The binder covers a surface of strands and adjoining loops on a DUF4833 domain-containing protein from the Chryseobacterium group, where aromatic and aliphatic side chains lie among charged ones. It is a nanobody, numbered sequentially along its chain rather than by an antibody scheme. Every structure and binding outcome here is a prediction from a modeled interface, not a measurement.

Target sequence: MKLLLLFVCFISIQICKSQTNYPTPDKKGNHLFYIQHSDNHNTFMYDAVMDGKNISEKNPINIYRILYNENAEVKPLTMIQNSMAYGINFKKIDDNFFEFSLKGQKTLKLYLAFNNQQKPAVFLTVNGNKIYLEKMFIQLKNSGLKPSADYILLTGKDFETGKNVSEKVKI

Starting binder: QVQLQESGGGLVQAGGSLRLSCAVSGIDVNKLIVYWYRQAPGKQRELVAIIFDPDMTYYADSAKGRFTISRDNTKNTVYLQMDNLKPEDTAVYYCNAGEGINHYWGQGTQVTVSS

The two are predicted to dock like this:
Amino acid sequence: MKLLLLFVCFISIQICKSQTNYPTPDKKGNHLFYIQHSDNHNTFMYDAVMDGKNISEKNPINIYRILYNENAEVKPLTMIQNSMAYGINFKKIDDNFFEFSLKGQKTLKLYLAFNNQQKPAVFLTVNGNKIYLEKMFIQLKNSGLKPSADYILLTGKDFETGKNVSEKVKI
Amino acid sequence: QVQLQESGGGLVQAGGSLRLSCAVSGIDVNKLIVYWYRQAPGKQRELVAIIFDPDMTYYADSAKGRFTISRDNTKNTVYLQMDNLKPEDTAVYYCNAGEGINHYWGQGTQVTVSS
């Protein structure tokens, strides 16, 4: 019985590890970055919107969901998700250069411009590191009815080295 | 403990030049995105220029072609060179540096451009 429980627990650990292994969305086209949360695999996608060779001034970022917990169904943001959390406030600073923030985290300033390979990219400075952002992982501190963020893990590429970097921002 | 201190403001005639300095302490300046903002009386604070790296500088339309942002890592200082100044450039100029959710502000330096 104890050995059978250890075997089931070992299998359950591997199954839980596979279930906690987060999917990496397809990074084709004008993809910028994505957001995932500690409580599920559903993913919020942020893609640049192009107007010819330029980033669209009217609507620079398209935002949608991939519901990995629901057979990877692709859906738009709900009205509440857009207005309260995952939508953006943005301002054009210069041609093909935007400052923006998530409506749910207005103090985290993000920048949209072309990278060295002439592709649209999002970048910021965090914890003394300049990074091209690829992923935002939100660790929730409370389960239940009103979860709140404990920290945000920002993952991307270091500007100088091109190496993978992860930086934590405590909320 | 990141601290920013502006200097180099003053009174200048239209068409003249000034160089503002933002001295940074508590962190190497090359680890920050540094901004120059300005605020004229009765107006909202507006962005003037951003330096991310020496080859990644950005300017508001009002500053393009006249202002140059630069960084000297050995002096841990960011500069705003302002040329061909106009009376509408009169404002308090602030340096700001941001990382993550944190923002640091200097106290500002007054620039007055007379006709």

Each mutant is built on and compared with the baseline, the best design so far.

## Position 32

Problem: Does Leu32→Ala in CDR1 reduce the binder's affinity for the target?

Solution: Yes, predicted affinity falls. Leu32 only grazes target Thr125 and Lys130, but shortening it costs packing at binder Ile33, Ile50 and Glu99, so it may hold other residues in place. Leucine stays.

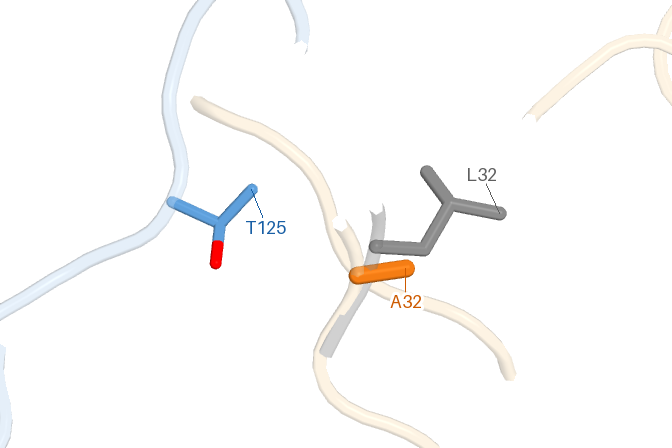
Leu32→Ala beside target Thr125, with the old side chain gray, the new one orange and the target blue. Only one of the repeated predictions is pictured each time, with dashes for its possible hydrogen bonds; the discussion ignores those that don't recur across predictions.

## Position 98

Problem: Could Gly98→Val in CDR3 weaken the interaction?

Solution: Unlikely; it is predicted to strengthen it. Glycine skims target Thr125, whereas valine skims Lys109. Elsewhere, some packing is lost, but binder Tyr35 gains a hydrogen bond to target Glu99, and binder Ile50 and Asp53 settle against target Ile93 and Lys130, respectively. The benefit may therefore be indirect. Val98 joins the baseline.

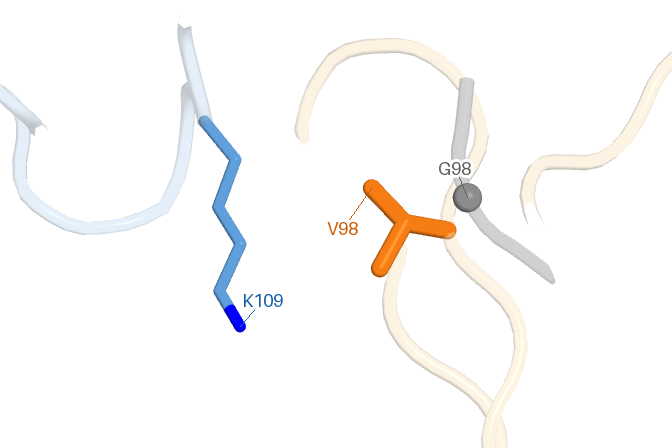
Gly98→Val beside target Lys109.

## Serine at 53

Problem: Does Asp53→Ser in CDR2 weaken or strengthen the association?

Solution: It weakens it in the model. Aspartate lies against target Lys130 and forms a salt bridge that neutral serine cannot replace. That loss apparently outweighs any relief of repulsion from target Glu160. The baseline keeps Asp53.

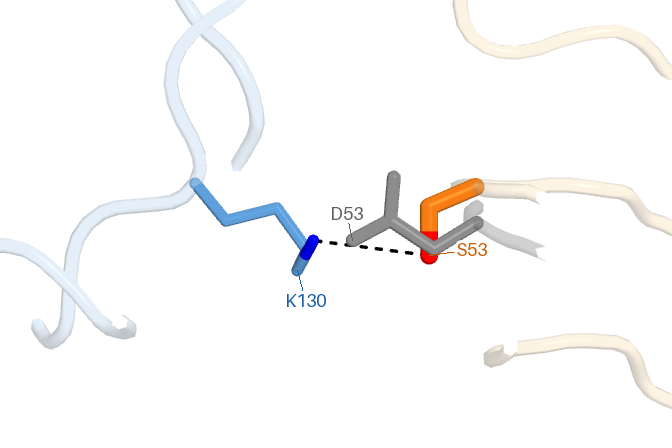
Asp53→Ser beside target Lys130.

## Positions 50 and 59

Problem: Does Ile50→Thr + Tyr59→Gln in CDR2 reduce affinity?

Solution: Yes, predicted affinity drops sharply, and the pair is discarded. The smaller, more polar threonine gives up isoleucine's packing against target Ile93, while position 59 makes only glancing contact either way. Lost hydrophobic contact is a plausible cause, but neither substitution is tested alone.

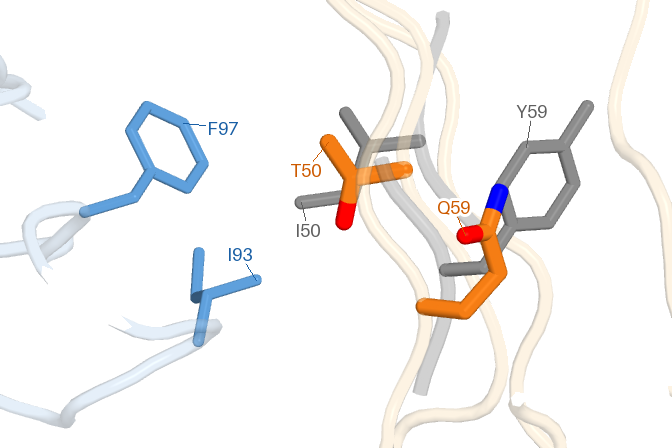
Ile50→Thr + Tyr59→Gln with target Ile93 and Phe97.

## Glycine at 53

Problem: Could Asp53→Gly weaken the interaction?

Solution: Yes, it is expected to. Like serine, glycine forfeits the salt bridge and packing with target Lys130, which suggests that the charge pair is useful in this baseline. Aspartate stays.

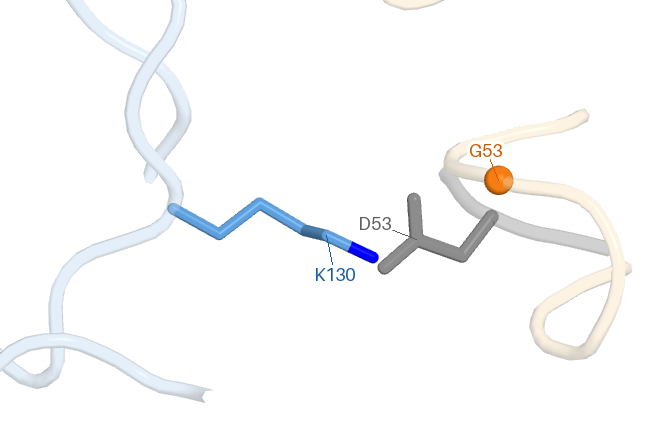
Asp53→Gly beside target Lys130.

## Position 30

Problem: Does Asn30→Asp in CDR1 weaken or strengthen the association?

Solution: It does neither, by prediction. Both residues merely brush target Lys130, and the new negative charge forms no salt bridge with it. The baseline is unchanged.

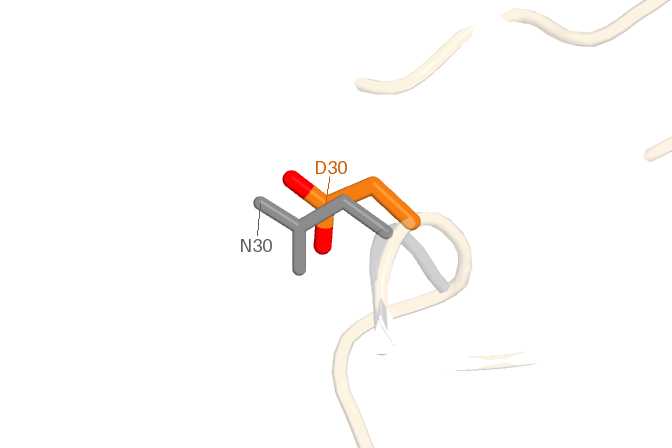
Asn30→Asp, with no target residue near enough to draw.

## Positions 52 and 53

Problem: Does Phe52→Ser + Asp53→Leu in CDR2 reduce affinity?

Solution: Yes, computed affinity falls. Serine gives up the ring's packing against target Phe97, Tyr111 and Phe123. Leucine contacts target Phe123, Thr125, Lys130 and Phe159 but cannot make a salt bridge, and binder Met56 loses its hold on Phe159. The new packing seems too little to cover these losses, and neither substitution is kept.

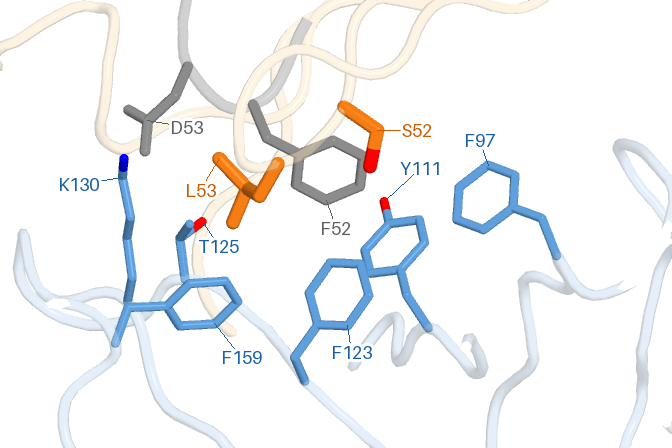
Phe52→Ser + Asp53→Leu among target Phe97, Tyr111, Phe123, Thr125, Lys130 and Phe159.

## Position 52

Problem: Could Phe52→Tyr weaken the interaction?

Solution: Yes, the model suggests so. Tyrosine adds hydrogen bonds to target Thr125 and the Leu124 backbone, and trades packing on Phe97 for Lys130 and Phe159. Burying a hydroxyl in this aromatic patch may cost more than those bonds return. Phenylalanine stays.

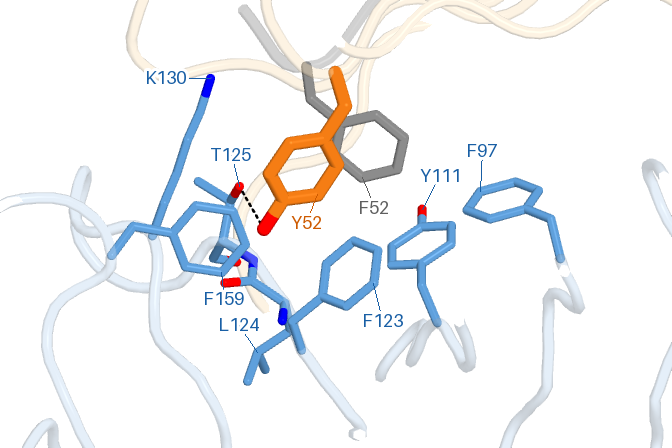
Phe52→Tyr among target Phe97, Tyr111, Phe123, Leu124, Thr125, Lys130 and Phe159.

## Position 56

Problem: Does Met56→Ile in CDR2 weaken or strengthen the association?

Solution: It is predicted to weaken it. Long, flexible methionine rests on target Phe123 and Phe159, whereas branched isoleucine only just reaches Phe159. Both are hydrophobic, so reach and shape probably make the difference. Met56 is retained.

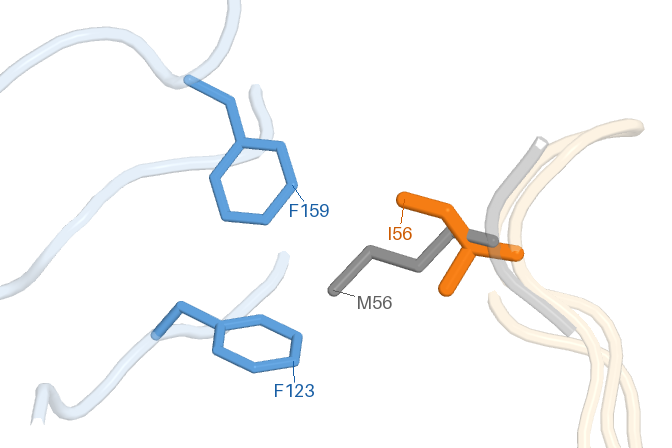
Met56→Ile beside target Phe123 and Phe159.

## Position 58

Problem: Does Tyr58→Gly in CDR2 reduce affinity?

Solution: No, it raises predicted affinity greatly. Tyrosine lies against target Phe97, which glycine hardly touches. With the ring gone, binder Ile50 packs against target Phe97 and Tyr111, and the backbone of binder Lys31 hydrogen-bonds to target Thr125. Binder Asp53 and His103 lose packing on target Lys130 and Thr107, respectively. Removing bulk may let the binder seat itself better. Gly58 joins the baseline.

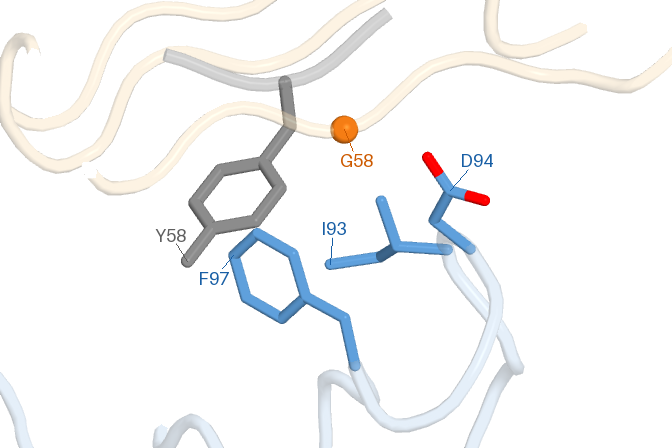
Tyr58→Gly beside target Ile93, Asp94 and Phe97.

## Position 101

Problem: Could Ile101→Tyr in CDR3 weaken the interaction?

Solution: Unlikely; predicted binding stays similar. Tyrosine preserves isoleucine's contacts with target Thr107, Leu108 and Val169, reaches Ile171 and hydrogen-bonds to Gln105. The extra contacts bring no evident gain, so isoleucine stays.

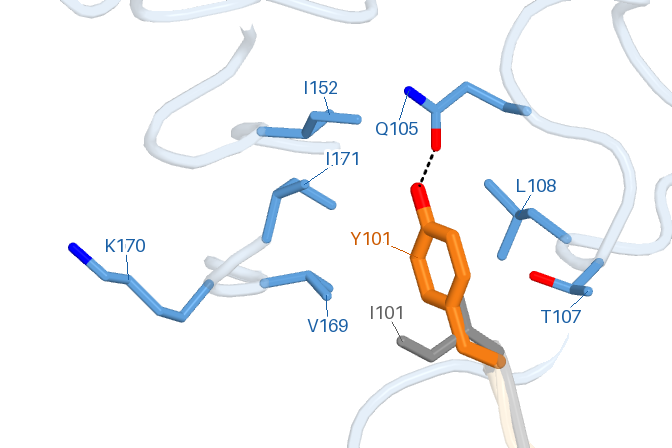
Ile101→Tyr among target residues including Gln105, Thr107, Leu108, Val169 and Ile171.

## Positions 33 and 53

Problem: Does Ile33→Thr + Asp53→Ser, spanning CDR1 and CDR2, weaken or strengthen the association?

Solution: It strengthens it in the model, and both substitutions enter the baseline. Threonine keeps isoleucine's packing on target Tyr111 and turns the contact with Thr125 into a hydrogen bond. Binder Phe52 and Met56 gain packing, though two backbone hydrogen bonds are lost.

Asp53→Ser alone is unfavorable on the earlier baseline, but here Asp53 already lacks its salt bridge to target Lys130 and sits against Phe159, still near Glu160. Serine may thus remove repulsion at little cost, although the two substitutions' contributions cannot be separated.

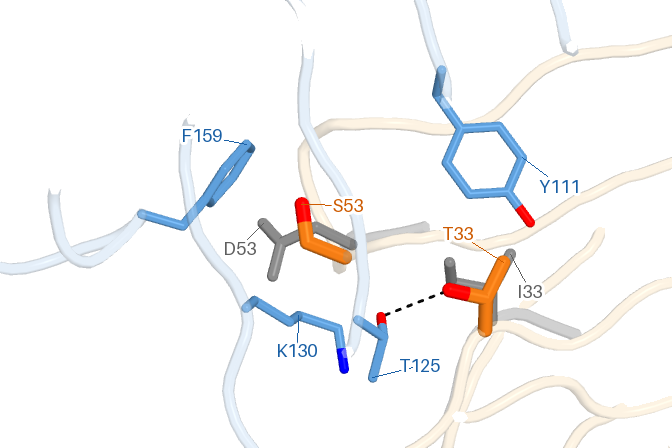
Ile33→Thr + Asp53→Ser with target Tyr111, Thr125, Lys130 and Phe159.

## Positions 31 and 57

Problem: Does Lys31→Arg + Thr57→Tyr, in CDR1 and CDR2, reduce affinity?

Solution: No, predicted affinity is about the same. Arginine keeps the contact with target Gly128 and adds a hydrogen bond to the Asn127 backbone, while position 57 only skirts target Phe97 with either side chain. Neither is carried forward.

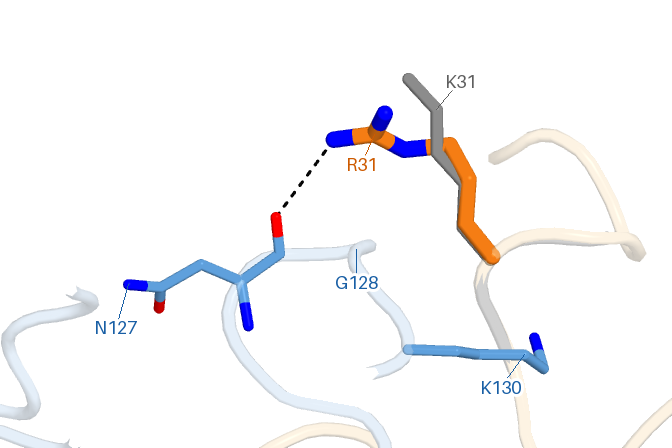
Lys31→Arg beside target Asn127, Gly128 and Lys130.

## Position 31

Problem: Could Lys31→Tyr weaken the interaction?

Solution: Unlikely; it is expected to stay similar. Tyrosine rests on target Gly128, as lysine and arginine do, suggesting that this contact needs no particular charge. Contacts elsewhere are both gained and lost. Lysine stays.

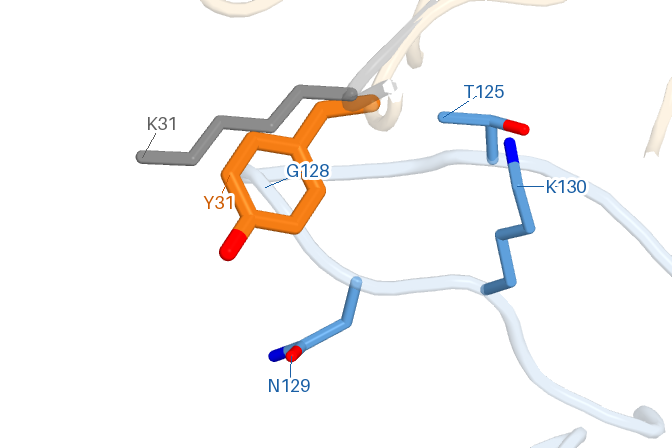
Lys31→Tyr beside target Thr125, Gly128, Asn129 and Lys130.

## Position 99

Problem: Does Glu99→Gln in the binder's CDR3 weaken or strengthen the association?

Solution: It does neither in the model. Glutamine keeps the hydrogen bonds to the backbone of target Asn127 and Gly128, while its packing shifts from Asn127 to Thr125. Hydrogen bonding appears to matter more than charge here. The baseline keeps glutamate.

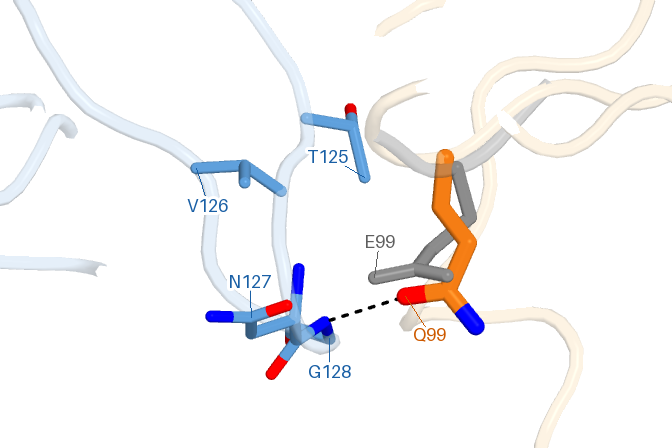
Glu99→Gln beside target Thr125, Val126, Asn127 and Gly128.

## What the target wants

The best design carries Ile33→Thr + Asp53→Ser + Tyr58→Gly + Gly98→Val. It is predicted to bind far better than the start, and its interface is modeled with confidence.

Final binder: QVQLQESGGGLVQAGGSLRLSCAVSGIDVNKLTVYWYRQAPGKQRELVAIIFSPDMTGYADSAKGRFTISRDNTKNTVYLQMDNLKPEDTAVYYCNAVEGINHYWGQGTQVTVSS

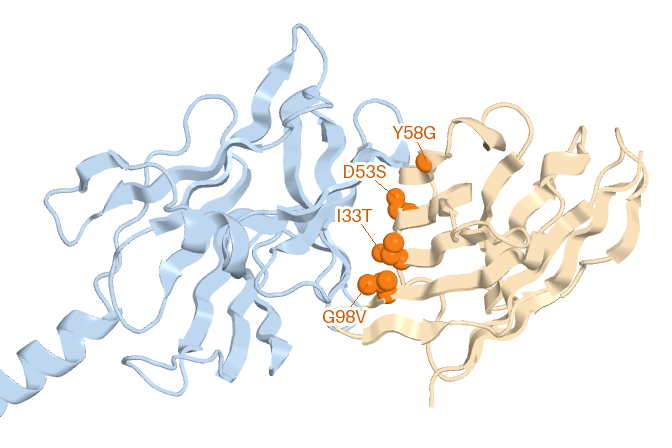
The final complex, with the target pale blue, the binder pale orange and the side chains that differ from the start as orange spheres.

The predictions favor hydrophobic CDR2 side chains over the target's Ile93, Phe97, Tyr111, Phe123 and Phe159: isoleucine at binder position 50, phenylalanine at 52 and a long, flexible methionine at 56. They strongly prefer glycine to tyrosine at 58, perhaps to make room, and also prefer valine to glycine at 98.

Along target Thr125 to Lys130, they favor hydrogen bonds, supplied by binder Thr33, by glutamate or glutamine at 99, and by the backbone at 30, 32 and 100. Aspartate is preferred at 53 while it pairs with target Lys130; without that bridge, Ser53 together with Thr33 does better. Binder Lys64, never varied, pairs with target Asp94 and Asp95, and either isoleucine or tyrosine at 101 covers target Leu108 and Val169. Binder positions 30, 31 and 57 tolerate the substitutions tried.

In the binder, the predictions argue against trimming Leu32 to alanine, adding a hydroxyl to Phe52, replacing Met56 with isoleucine, and the pairs Ile50→Thr + Tyr59→Gln and Phe52→Ser + Asp53→Leu. They appear to reward a close fit on the aromatic patch more than extra contacts around its edge.